Client: How can a small binder cover a surface where oily side chains lie among charged and hydrogen-bonding groups? My target is ribosomal RNA large subunit methyltransferase H from Helicobacter.

Target sequence: MIINLYSIGKNDLFADFYSKIIQQCRAFGTTLKLLDIFTPQIAKAQQQSYQQAQKSYTQAFAKFLSPHSYALHPDGKTLDSLQFAQILQDQSEVSFFIGGAYGFEKDFLEQTRSVSLSPLTLSHQIAKVVLCEQIYRGLSINAAHPYHK

Starting minibinder: ESAYESFIRYAKENPEEIRRAYEVLRALLGEDGSFLGALFKAFVQGEENPGAFERGIRRLPPEEREGARRAFRS

A model of the two together, with the target as the first chain:
């Protein structure tokens, strides 16, 4: 399958960990694609207001929206590893979205399903790498426990 | 500088964030098998016990360990 992770941000300190996780996902027949988006429009909007920042994230993500789109949001549904693995079942492509520092517009959240890693506040870079670990764990669970459908 | 050395420098500047992240990783994935969880654990426990940090970094490639020690001690 294909799993996309779109995030608002620049290259981060976990680059070597992402390379390792991407290789590990290929062992499960899965292509994990990471795209970091940080444009001059986003940088400017973040200096203007939180509403402009949120709108700039929506504009950057709009062309990537799909029927299986999940927004990482603190108020989203917190899933355990088994529930998260279910998101990755019976799908050819799944997309995850991590907003910038100011979070998402309501309109964007309404076009996605909101999920949460934890009620605890995590920085963007930490949330991104934790999400990648959760994705790998979900693929491992599905490979060890094939589903009949 | 390596990703491991960069991580340790970031963690020393943001210790509460790394402690929160470790709690999340432990709750989601358990303490077993996760390389990222082991690294966060090594830092968090190493703040109280330098021996715990030293044991935790043994999972790193040998060439990366001295850079991690240097960043942790700084």
């Amino acid at each position: 399958m294909i799993i996309n992770l779109y995030s608002i941000g620049k290259n981060d300190l976990f680059a070597d960990f992402y390379s390792k996780i991407i290789q590990q996902c290929r062992a499960f027949g899965t292509t994990l694609k990471l795209l970091d988006i940080f444009t001059p429009q986003i940088a400017k909007a973040q200096q203007q207001s939180y509403q402009q920042a949120q709108k700039s994230y929506t504009q950057a993500f709009a062309k990537f929206l799909s029927p299986h789109s999940y927004a990482l949001h603190p108020d989203g549904k917190t899933l355990d590893s088994l529930q998260f693995a279910q998101i990755l079942q019976d799908q050819s492509e799944v997309s995850f979205f991590i907003g910038g520092a100011y979070g998402f517009e309501k309109d964007f959240l309404e076009q996605t399903r909101s999920v949460s890693l934890s009620p605890l506040t995590l920085s963007h870079q930490i949330a991104k790498v934790v999400l990648c670990e959760q994705i790998y764990r979900g693929l491992s669970i599905n490979a060890a426990h094939p589903y009949h459908k | 500088e390596s990703a491991y050395e960069s991580f340790i420098r970031y963690a020393k500047e943001n210790p509460e964030e790394i402690r929160r992240a470790y709690e999340v990783l432990r709750a989601l994935l358990g303490e077993d098998g996760s390389f990222l969880g082991a690294l966060f654990k090594a830092f968090v426990q190493g703040e109280e016990n330098p021996g715990a940090f030293e044991r935790g970094i043994r999972r790193l490639p040998p060439e990366e360990r001295e850079g991690a020690r240097r960043a942790f001690r700084s």

Consultant: It has to bury the oily parts without depriving polar groups of partners. All structures and outcomes here are computed, not measured, with each replacement judged by how a model rates the predicted interface.

Client: What happens with Y10L and D32K in the binder?

Consultant: This mutant is predicted to be severely damaging. Binder Tyr10 originally rests against target Leu13, while Asp32 has no consistent partner. The mutant cannot be placed reliably, so the cause is unclear.

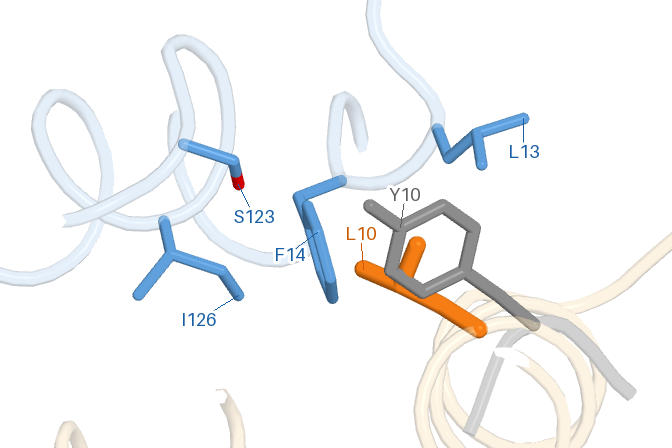
Y10L near target Leu13 and Phe14, with the old side chain gray, the new one orange and target residues blue. Throughout, dashed lines are the polar contacts of just the one model drawn; a bond that most other predictions lack is treated as absent in the text.

Client: And Y4M with L25I?

Consultant: They are predicted to be tolerated, without gain, so the start remains our baseline. In the binder's opening loop, Met4 loses tyrosine's contact with target Phe17. In helix 2, Ile25 touches target Val130 just as the similarly oily leucine does.

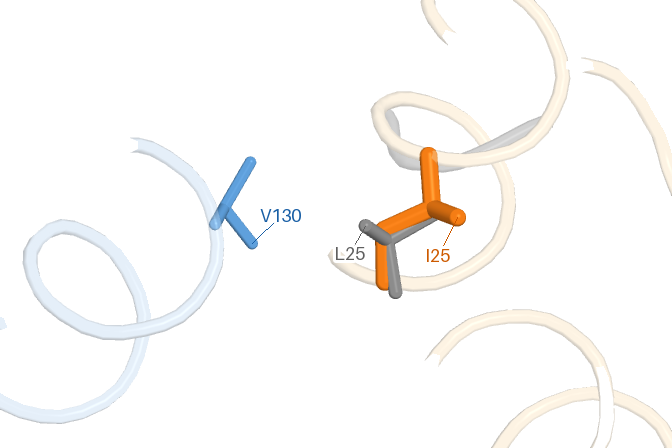
L25I beside target Val130.

Client: What about E17Y with D32N?

Consultant: That gives a far poorer predicted binder, with no dependable placement. Binder Glu17, in helix 2, hydrogen-bonds to the backbone and side chain of target Ser123. Tyrosine probably cannot reproduce that carboxylate geometry, though the loop replacement may also matter.

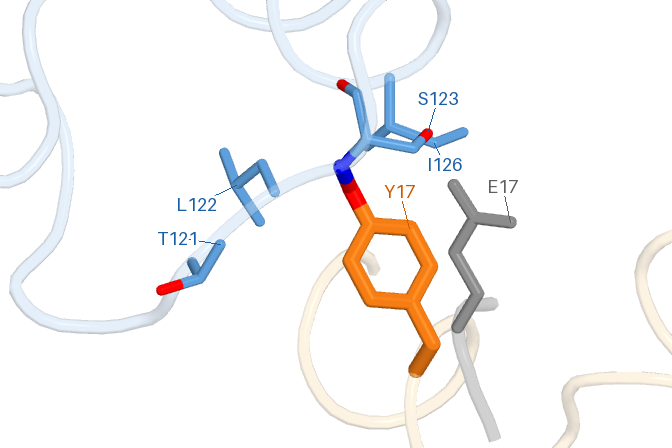
E17Y near target Ser123 and Ile126.

Client: How do V24A and L29Q fare?

Consultant: Predicted binding is about unchanged. The smaller binder Ala24 keeps target Leu122 but loses Ser118 and Leu120. Binder Gln29 gives up leucine's contact with target Glu133 and a backbone bond to Arg137, but hydrogen-bonds to Gln134, perhaps compensating.

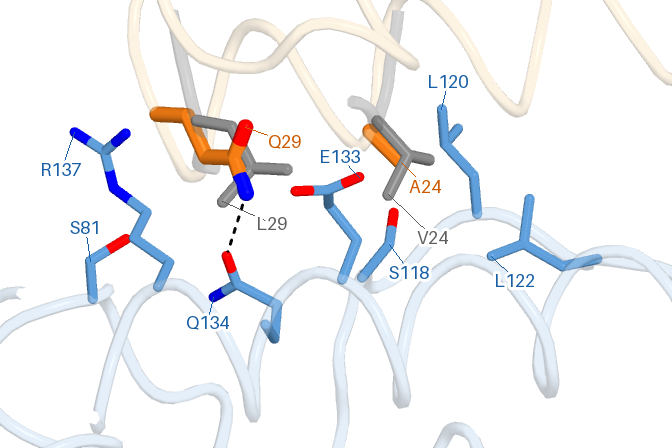
V24A and L29Q with target Leu120, Leu122, Gln134 and Arg137.

Client: E17S together with L28V?

Consultant: The pair is predicted to be very damaging, and its placement is uncertain. Serine may be too short to replace binder Glu17 at target Ser123, and valine may miss target Leu117, which binder Leu28 touches.

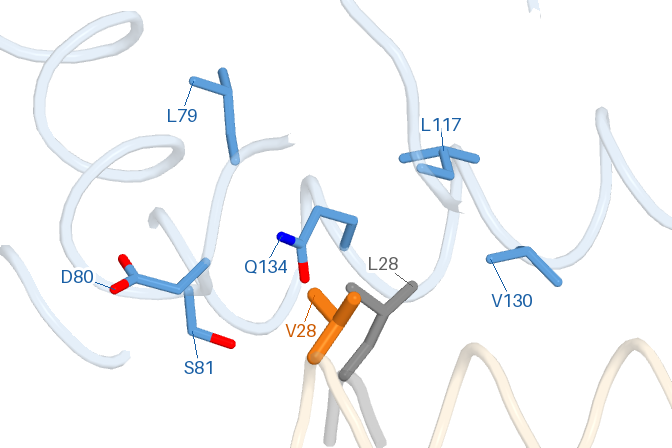
L28V near target Ser81, Leu117 and Gln134.

Client: And E17I with F40L?

Consultant: This is a much poorer predicted binder, again without a trustworthy pose. Isoleucine cannot make glutamate's side-chain hydrogen bonds, and binder helix 3 loses the ring that lies against target Phe14 and Ile126.

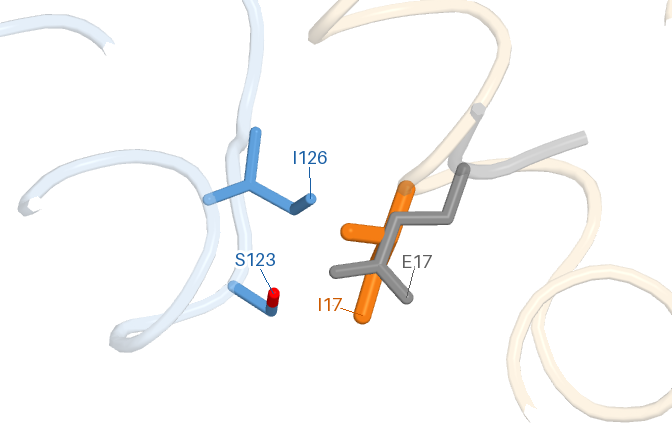
E17I laid onto the baseline pose, beside target Ser123 and Ile126.

Client: What if F40L comes with L29F?

Consultant: That mutant is predicted to be tolerated, level with the baseline. Binder Phe29 still covers target Glu133, Gln134 and Arg137, while Leu40 makes no lasting contact. The ring at 40 thus seems dispensable, which points toward losing Glu17 as the previous mutant's problem.

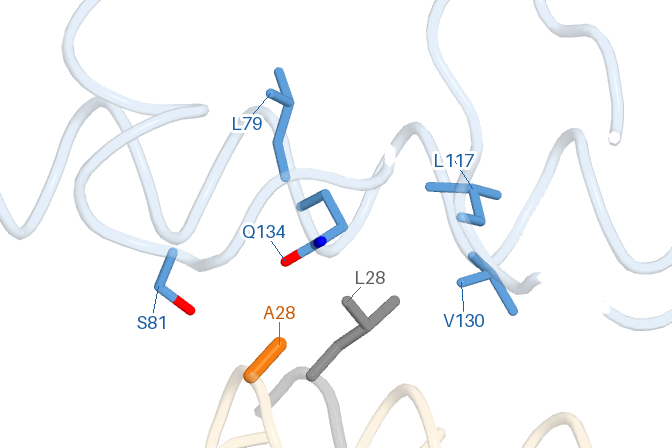
L28A near target Ser81, Leu117 and Gln134.

Client: And L28A with F35Q, which comes just before that pair in the series?

Consultant: It too is predicted to be tolerated, with no advantage. Binder Ala28 loses target Leu117 but keeps its backbone bond to Ser81. In helix 3, Gln35 trades ring packing on target Phe17 for a hydrogen bond to Lys20, so polar contacts may offset lost packing.

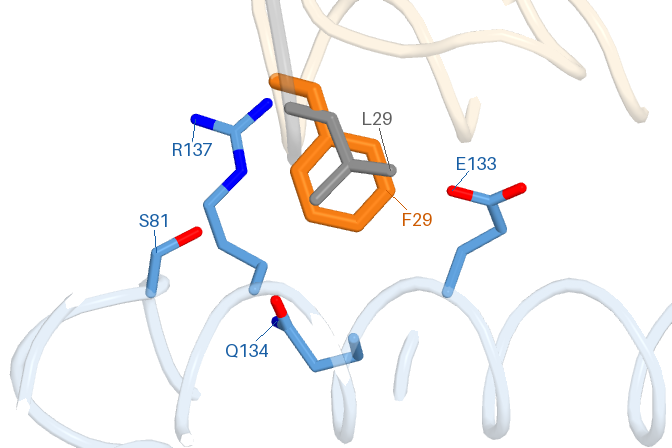
L29F beside target Glu133, Gln134 and Arg137.

Client: What do F7V and L28Q do?

Consultant: They are predicted to be strongly advantageous, and this mutant becomes the baseline. In binder helix 1, Val7 keeps the contact with target Phe14. Binder Gln28 packs against target Gln134 instead of Leu117, with a backbone bond to Ser81. An amide plausibly suits this partly polar spot, but neither replacement is tested alone.

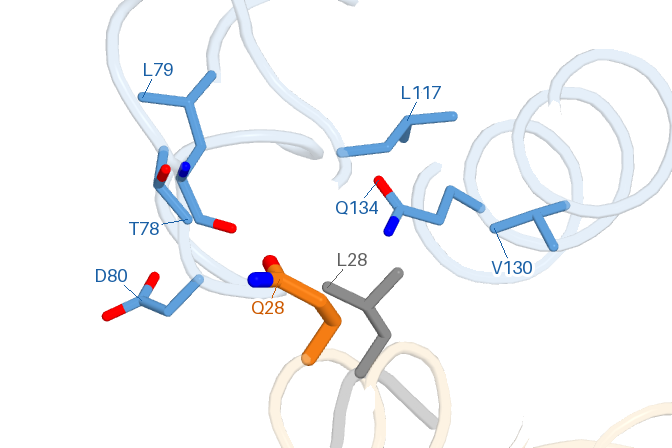
L28Q among target Leu79, Leu117 and Gln134.

Client: From there, E17Y and V24S?

Consultant: Predicted binding is far poorer, and no reliable pose emerges. The binder gives up Glu17 again, along with the valine that touches target Ser118. Every mutant lacking Glu17 behaves this way, suggesting that it anchors the interface.

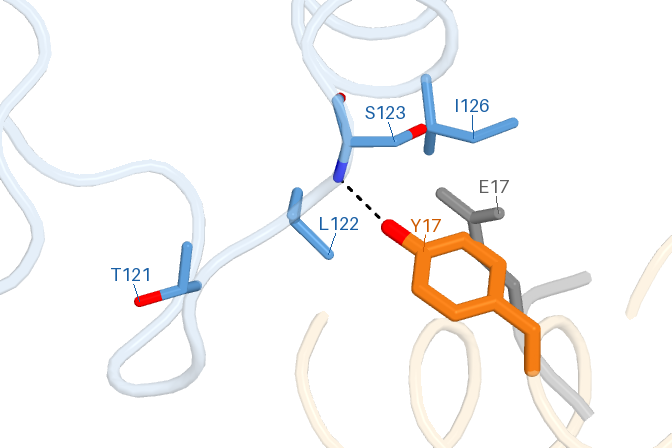
E17Y near target Thr121, Leu122 and Ser123.

Client: How about V7L with L29Q?

Consultant: This is a better predicted binder, and both replacements join the baseline. Where binder Val7 touches only target Phe14, Leu7 also reaches Phe17 and Val129, apparently filling an oily patch. Binder Gln29 adds a hydrogen bond to target Gln134 and stays against Arg137. Either could contribute.

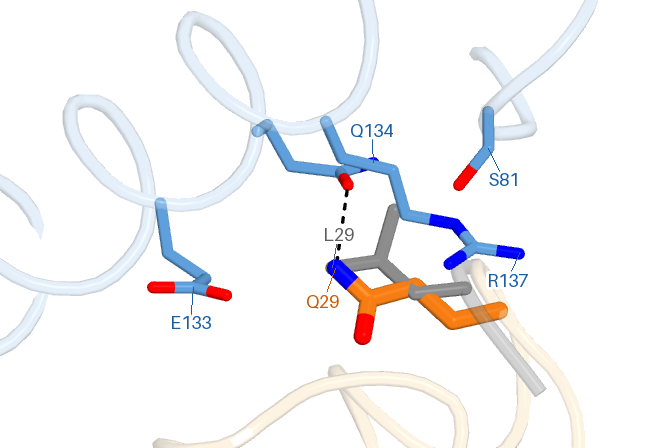
L29Q beside target Gln134 and Arg137.

Client: And E1M with G51E?

Consultant: The pair is predicted to be advantageous and is carried forward. Binder Met1 lies against target Asp16, whereas Glu1 has no steady partner, and removing a negative charge near that aspartate may help. Position 51, in helix 4, has no regular target contact either way, so contacts cannot explain any part it plays.

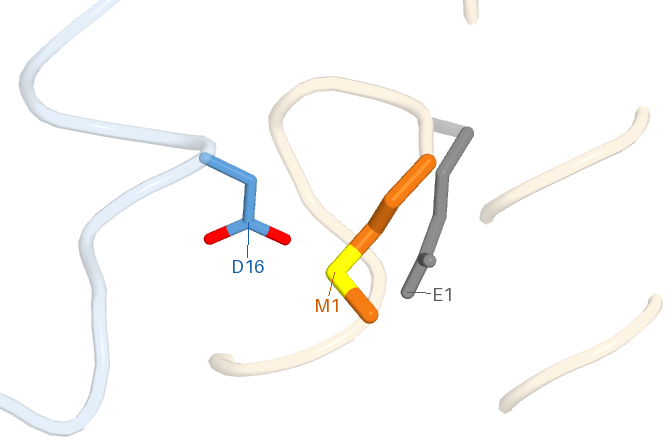
E1M beside target Asp16.

Client: What comes of A21Y and Q28L?

Consultant: A far poorer predicted binder. Binder Leu28 packs on target Leu117 and Gln134 but cannot make glutamine's hydrogen bonds to the Leu117 backbone and Gln134. Binder Ala21 only grazes the target, whereas Tyr21 rests on Ile126. Its bulk may disturb its neighbours, since binder Tyr10 and Glu17 both lose hydrogen bonding to target Ser123, Glu17 only in part.

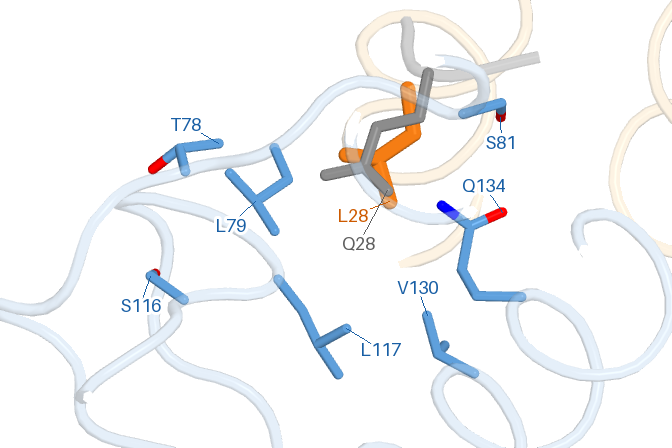
Q28L among target Ser81, Leu117 and Gln134.

Client: A3V with L7Y?

Consultant: These are predicted to be highly damaging. Binder Val3 shifts to target Asp16, losing alanine's backbone bond to Phe17 and contact with Lys20. Binder Tyr7 keeps target Phe14, gains Leu13 and bonds to the Phe17 backbone, but no longer packs on Phe17 or Val129. The larger side chains seem to displace the binder's opening segment.

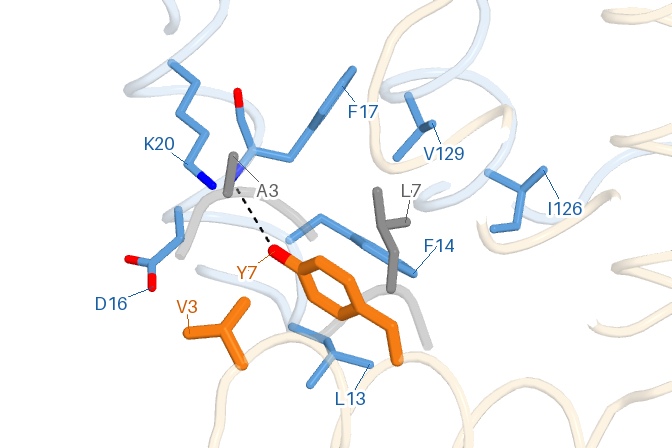
A3V and L7Y with target Phe14, Asp16, Phe17 and Val129.

Client: What about V24A and L36D?

Consultant: The mutant is a much poorer predicted binder. Binder Leu36, in helix 3, covers target Phe17, Val129 and Glu133. Aspartate instead forms a salt bridge with target Arg137, which probably cannot repay the lost oily packing. Binder Ala24 also loses target Leu117 and Leu120.

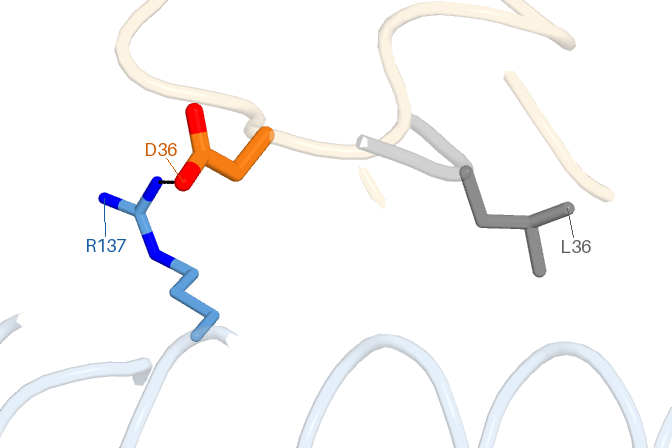
L36D beside target Arg137, with the old binder laid onto the new pose.

Client: And V24A with E5R?

Consultant: That combination is predicted to be severely damaging. Binder Arg5 keeps the backbone bond to target Asp16, but Ala24 only brushes the surface that valine covers, and binder Tyr10 loses its bond to target Ser123. V24A is tolerated earlier alongside L29Q, so either its cost depends on the surrounding sequence or Arg5 does harm that the contacts don't show.

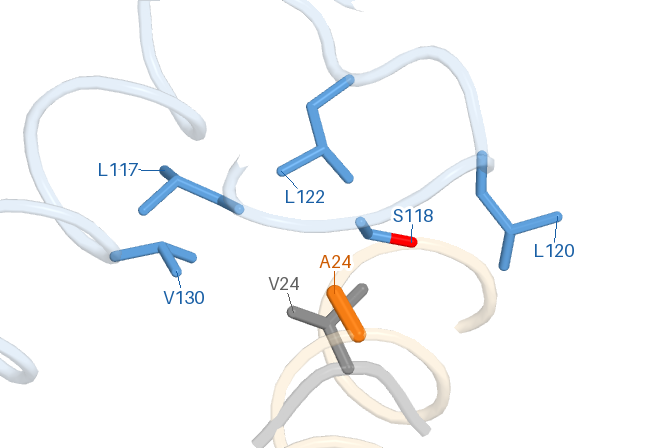
V24A near target Leu117, Ser118 and Leu120.

Client: Which design comes out best overall?

Consultant: The one carrying E1M, F7L, L28Q, L29Q and G51E relative to the start. It is a far better predicted binder, with a confidently modelled interface.

Its sequence: MSAYESLIRYAKENPEEIRRAYEVLRAQQGEDGSFLGALFKAFVQGEENPEAFERGIRRLPPEEREGARRAFRS

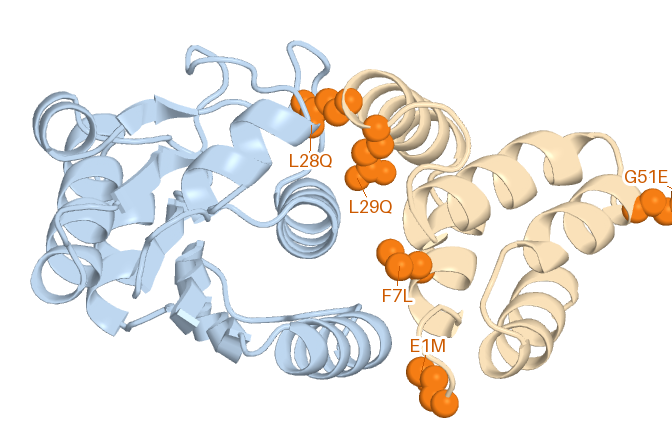
The whole final complex, target pale blue and binder pale orange, with side chains that differ from the start as orange spheres.

Client: So what does this target want from a binder?

Consultant: The predictions favor oily packing flanked by well-placed hydrogen bonds, though paired replacements make each assignment an inference. Binder Glu17 at target Ser123 has the most consistent support. Leucines at binder positions 7 and 36 cover target Phe17 and Val129, and binder Val24 meets target Leu117 and Leu120. Glutamines at 28 and 29 bond to target Gln134, binder Tyr10 combines packing with a bond to target Ser123, and an uncharged position 1 suits target Asp16.

The predictions disfavor replacing binder Glu17 or putting a negative charge at 36, along with mutants that add bulk at 3 and 7 or at 21. Shrinking Val24 looks risky in the best design, while binder positions 4, 25, 35 and 40 appear more forgiving, at least in the starting one.